The binder covers a surface built around a strand near the C-terminus of its target, the tRNA nuclease CdiA C-terminal domain-containing protein from Atopobiaceae. An arginine-bearing helix lies on one side of that strand, and the target's N-terminal loop on the other.

Target sequence: MNPLHPVPGRGSVRYGKPKERLTGNEQTCVSHLESLGYQVEVLDEDLEKPANIDLRLGESGQLWEMKNVGDGKHAIEDNMRNAYHKWVRLGLDAPNETRVVMTSYGGMRSESEIVDEIRRRMRRYAANVIYIFRDGASSLFLGR

The starting design is a 70-residue minibinder: RRRSRRRDDDDDDDDEYFIEFRVRPSGSGRPKYTVALYDSNGNLLYPKTADGSPEEAFQEVRRELERRLR

Folding the sequences together gives this model.
Amino acid sequence: MNPLHPVPGRGSVRYGKPKERLTGNEQTCVSHLESLGYQVEVLDEDLEKPANIDLRLGESGQLWEMKNVGDGKHAIEDNMRNAYHKWVRLGLDAPNETRVVMTSYGGMRSESEIVDEIRRRMRRYAANVIYIFRDGASSLFLGR
Amino acid sequence: RRRSRRRDDDDDDDDEYFIEFRVRPSGSGRPKYTVALYDSNGNLLYPKTADGSPEEAFQEVRRELERRLR
């Protein structure tokens, strides 16, 4: 089964915290996910937890972390590793459940190169990655 | 699995596969869906344009993945 299938026209956003607590890039990412047809829940922070993940996506409500990468040569790997460690700190099954929505807003790096690097790096850090292109298209990579 | 490598080293050389499910906006307002199977080196193994059912296209590509893993 495809674990996530966006249906344009069926997108929605529910905010568990004020929209203004998201960065500009995060607000843009959430808007793109909605336009693509994802059901998005933006999670509030729970100060009792050792880490907080940004989103639930789809009807299944799986946890997804938002990461915007810059042009640095380590940016993709560093952001994936950071996301992976959130699952570890929460005591979750990080190898099989880490899920990242990756964007490169404001960056100048070729998106084809970004996608190629995501494919090479993700098996160590993430089961699934959504990359959202600057034009609003997306690719869902199912690694595990 | 390569026999000349250490047993618990998984890396880019193993027969790992990725499924890409792409959603692209179109000029007509209807999104375009494609599903594709890639190997760990980035070679395109099995492209499928979703003519009517993105889920059926996904299942077709997933079945191809399963065939290759046998």

All structures and binding changes here are computed predictions, not experimental observations. Each design makes one or more swaps in the parent, the best binder so far, and is compared with it.

Does F18→I strengthen or weaken the complex? In the binder's first strand, F18 rests against the target's M122 and G143. The swap is predicted to strengthen it greatly and is kept. I18 still meets M122 and now reaches the target's F141, while the binder's E20 gains a salt bridge to the target's R119. Isoleucine suits a strand and probably fits this hydrophobic patch better than a ring does.

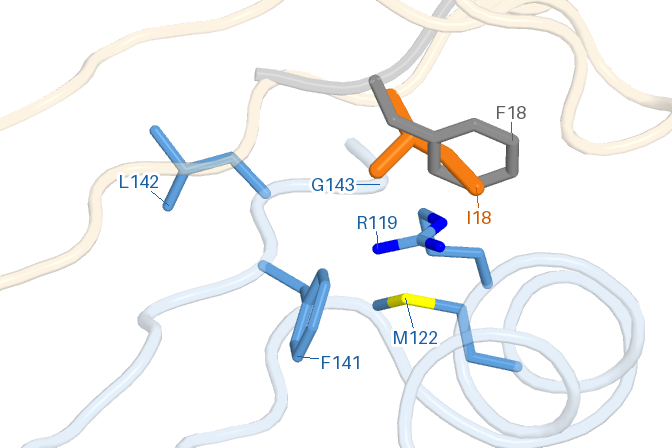
F18→I beside the target's R119, M122 and F141, with the old side chain gray, the new one orange and target residues blue. In every panel, a dashed line is a polar contact in that particular model; the description keeps to bonds found in a majority of the models.

What does R62→E do to affinity? R62, in the binder's second helix, has no lasting contact with the target. Predicted affinity rises, and this design becomes the parent. E62 forms a salt bridge with the target's R144, and the binder's Y17 gains a backbone hydrogen bond to that residue. Either the new attraction or the removal of a positive charge near R144 could be responsible.

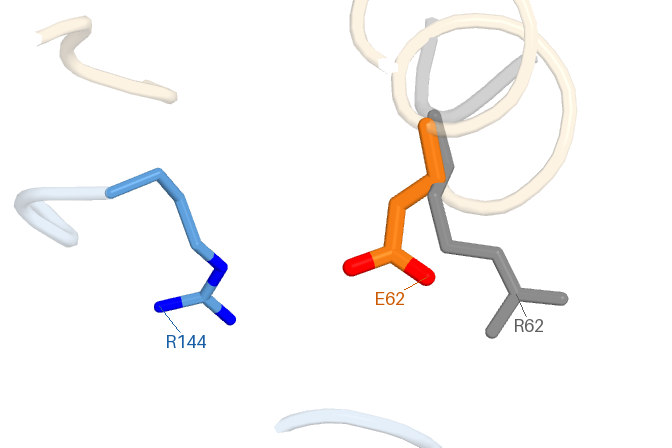
R62→E and the target's R144.

Do I18→Y, F21→I and V23→I together reduce affinity? In the first strand, I18 touches the target's R119, M122 and F141, F21 its P3 and H5, and V23 its P6. Yes, predicted affinity falls sharply, so the parent stays. Y18 loses M122 and F141, and E20 loses its salt bridge, while I21 leans on the target's L140 and I23 reaches its L36. The return of a ring at 18 is a plausible cause, though the swaps are not separated.

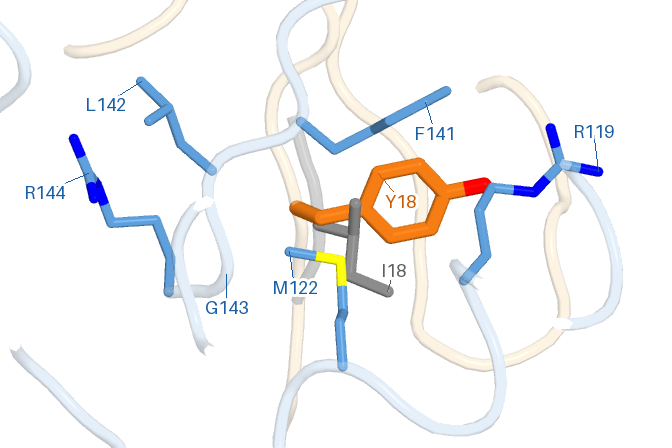
I18→Y among the target's R119, M122, F141 and G143.

Should E62→Q be avoided? It takes the charge off the helix residue that pairs with the target's R144. Not necessarily; it is predicted to be neutral, and the parent keeps E62. Q62 makes no stable contact, so the salt bridge appears dispensable. The earlier gain may owe more to losing arginine than to acquiring glutamate.

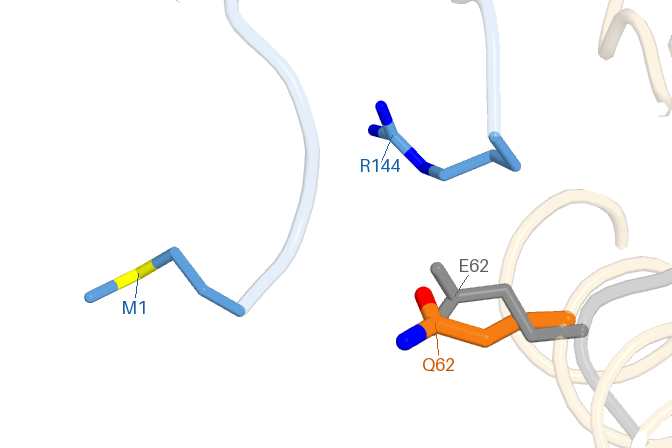
E62→Q with the target's M1 and R144.

Do D8→R, F21→I and V23→A strengthen or weaken the complex? The binder's D8 sits in a loop with no settled contact, while F21 and V23 lie against the target's N-terminal loop and pair their backbones with its L140 and S138. The model predicts a stronger complex, and all three carry forward. R8 stays unengaged, I21 packs against L140, A23 keeps its backbone bond, and the binder's Y33 settles against the target's H5. Smaller side chains may let the surfaces nest better, but no single swap can take the credit.

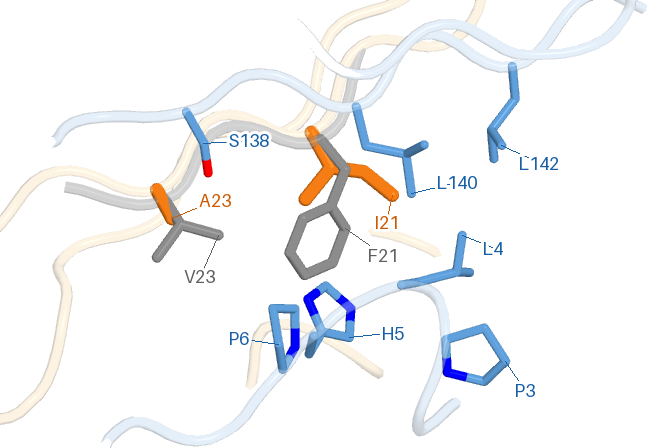
F21→I and V23→A near the target's P3, H5, P6, S138 and L140.

What does N41→A do to affinity? N41, in a binder loop, only grazes the target's R120. Predicted affinity holds steady, and the swap is not adopted. Alanine brushes R120 just as lightly, which suggests that this position contributes little.

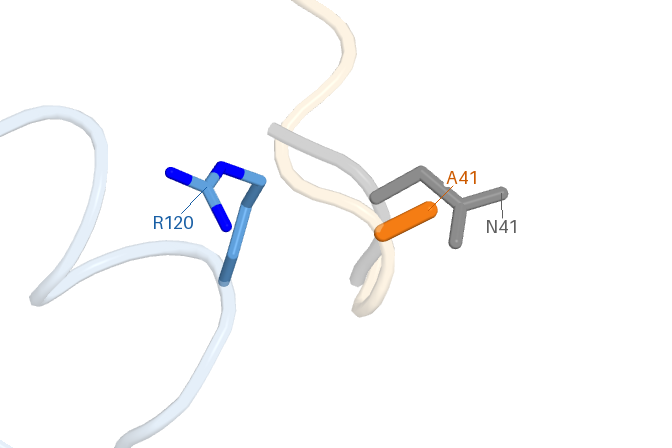
N41→A and the target's R120.

Does E16→D reduce affinity? E16 lies just before the binder's first strand, against the target's R123. No, modelled affinity seems steady, and E16 remains. D16 also touches R123 and forms a salt bridge with it, so this loop position apparently accommodates either length of acid.

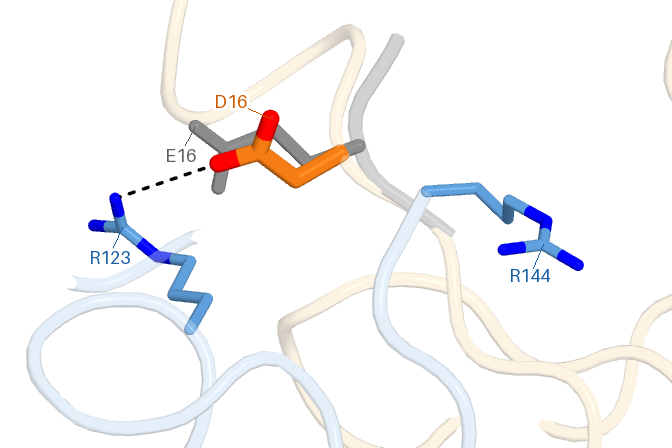
E16→D with the target's R123 and R144.

Should the combination of E20→V, Y33→F and P54→F be avoided? In the first strand, E20 forms a salt bridge with the target's R119, hydrogen-bonds to its S139 and lies against its F141. Y33 in the second strand and P54 in the second helix both touch the target's H5. Yes, predicted binding drops steeply, and the set is discarded. V20 retains only F141, F33 merely skims the target's P6, and F54 spreads across its N2, P3 and H5. Losing the polar bonds of E20 looks costly, although any of the swaps could contribute.

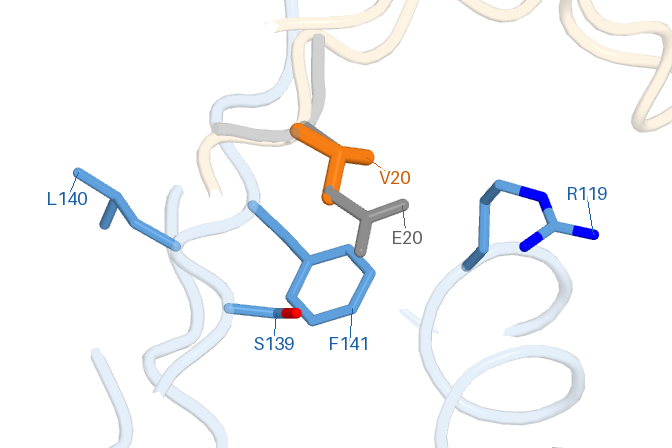
E20→V facing the target's R119, S139 and F141.

Does E62→D strengthen or weaken the complex? It shortens the helix side chain that bridges to the target's R144. The complex is predicted to weaken, so E62 stays. D62 still makes the salt bridge, and the contacts therefore don't explain the loss. Aspartate is generally less favorable in a helix than glutamate or glutamine, which may matter here.

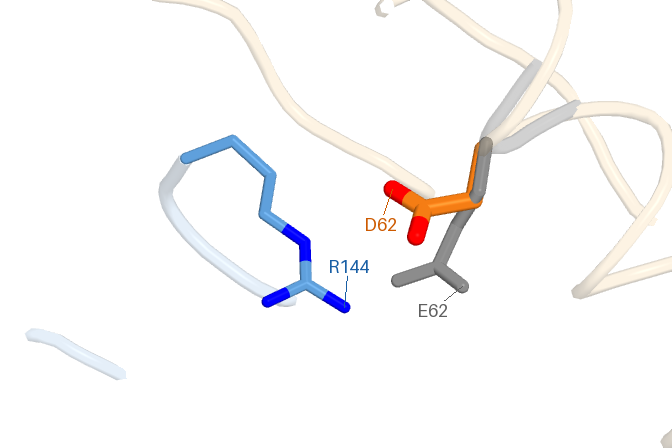
E62→D and the target's R144.

What do D15→K, E20→L, R24→Y and G42→F do to affinity? E20 holds the target's R119 and S139. The others make only glancing contacts: D15 in the first helix with the target's R144, R24 in the first strand with its A137, and G42 in a loop with its R119 and R120. Predicted affinity is far lower, and none is retained. The binder shifts on the target, and its P25 and P31 slip off the target's A137 and P8. F42 reaches R119, while L20 touches S139 and the target's F141 without polar bonds. Replacing E20 is again a suspect, but not the only one.

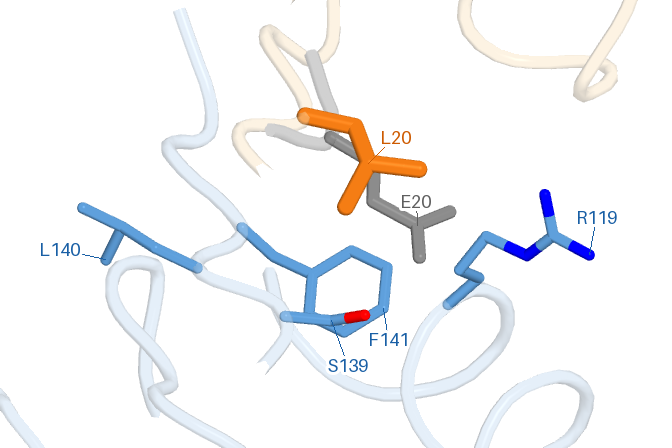
E20→L beside the target's R119, S139 and F141.

Does P31→E reduce affinity? P31, in the loop between the binder's first two strands, rests on the target's P8. No, predicted affinity is about the same, and the parent is unchanged. E31 lies against P8 too, so this peripheral contact does not seem to require proline.

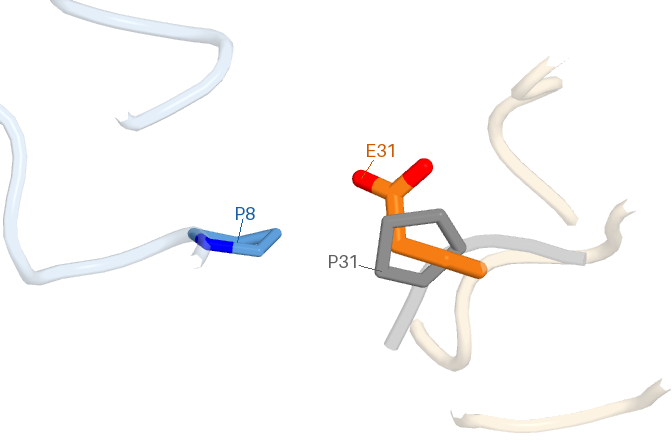
P31→E and the target's P8.

Should E20→V on its own be avoided? It replaces the strand glutamate that engages the target's R119, S139 and F141. Yes, computed binding drops heavily, and E20 stays. V20 touches only F141, and the binder's R22 also loses its hydrogen bond to S139. This swap alone is enough for a large loss, most likely because a hydrophobic side chain cannot satisfy the charged and polar partners here.

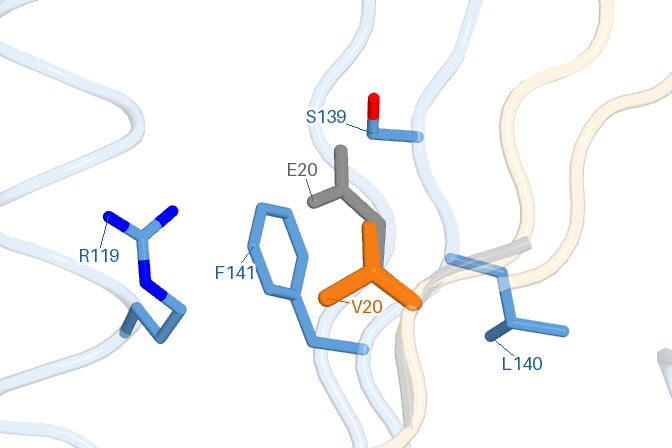
E20→V with the target's R119, S139, L140 and F141.

Does P25→Y strengthen or weaken the complex? P25, in the loop after the binder's first strand, sits against the target's G136 and A137. The prediction is a weaker complex, so proline remains. Y25 gives up those contacts to lie against the target's L36 and hydrogen-bond to the backbone of its S35 and L36. These gains apparently fail to replace the close fit, or perhaps the rigidity, of proline.

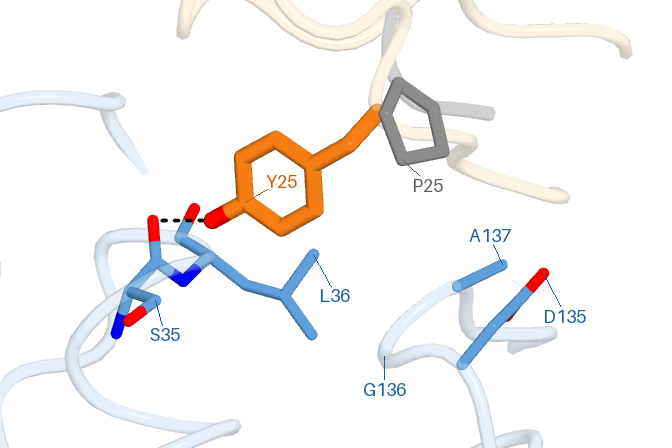
P25→Y near the target's S35, L36, G136 and A137.

What do R1→S, R22→K, Y33→F and E55→Q do to affinity? R1, at the binder's tip, has no regular partner. R22 in the first strand touches the target's F133 and hydrogen-bonds to its S139, but sits near the like charge of its R119. Y33 rests on the target's H5, which E55 in the second helix only brushes. Predicted affinity rises, and all four enter the parent. K22 keeps F133 while losing both the hydrogen bond and the close approach to R119. F33 keeps H5, Q55 meets the target's N2, S1 stays free, and E62 loses its salt bridge. Reduced repulsion is a plausible reason, though untested alone.

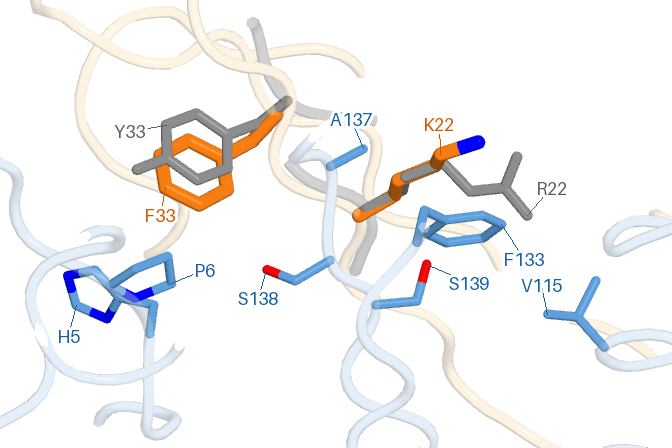
R22→K and Y33→F with the target's H5, P6, F133 and S139.

Does P54→F reduce affinity? P54, in the binder's second helix, lies against the target's H5. Yes, predicted affinity decreases, and P54 is retained. F54 touches the target's N2, P3 and H5, but the binder's I21, A23 and Q55 lose their hold on that same loop. The bulky ring probably crowds out its neighbors.

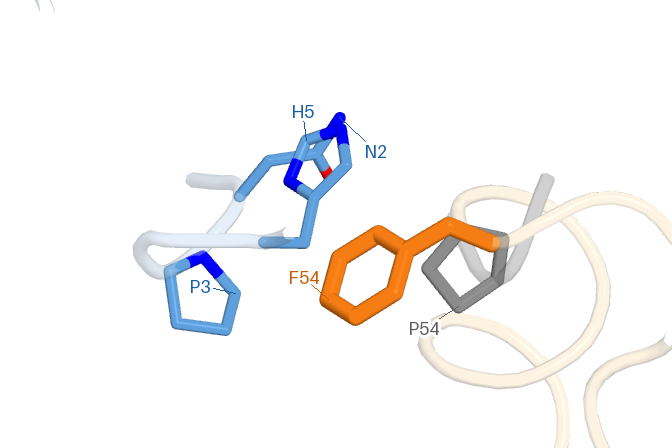
P54→F beside the target's N2, P3 and H5.

Should Q55→E be avoided? Q55, next along that helix, rests against the target's N2. Not necessarily; it is predicted to be neutral, and Q55 stays. E55 keeps N2 and adds a hydrogen bond to the target's H5, and the salt bridge from E62 returns, all without clear benefit. This suggests that E55→Q did little to drive the earlier four-swap gain.

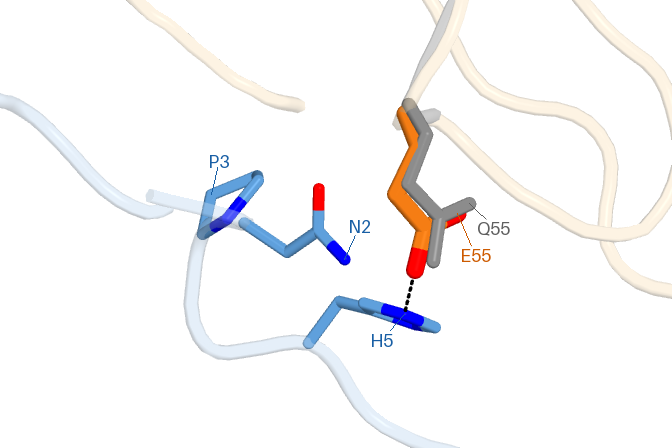
Q55→E near the target's N2, P3 and H5.

The best design overall carries R1→S, D8→R, F18→I, F21→I, R22→K, V23→A, Y33→F, E55→Q and R62→E. It is predicted to bind far better than the starting design, with a confidently modelled interface.

Its sequence: SRRSRRRRDDDDDDDEYIIEIKARPSGSGRPKFTVALYDSNGNLLYPKTADGSPQEAFQEVERELERRLR

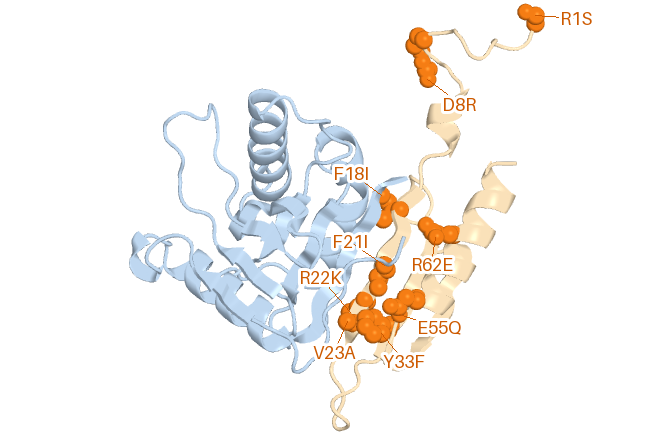
The whole final complex, with the target pale blue, the binder pale orange and side chains that differ from the start as orange spheres.

The predictions favor a binder strand, residues 17 to 23, whose backbone pairs with the target from S138 to R144. The clearest side-chain preferences are isoleucine at 18, against the target's M122 and F141, and glutamate at 20, bonded to its R119 and S139. Isoleucine at 21, lysine at 22, alanine at 23 and phenylalanine at 33 fit well, though their support comes only from combined swaps. Proline is favored at 25 and 54. Position 62 does best with glutamate or glutamine, while 16, 31, 41 and 55 tolerate the alternatives tried.

The predictions argue against hydrophobic replacements for E20, aromatic rings at 18, 25 or 54, and arginine or aspartate at 62. Extra contacts at the edges do not reliably improve predicted binding, especially when they displace existing ones.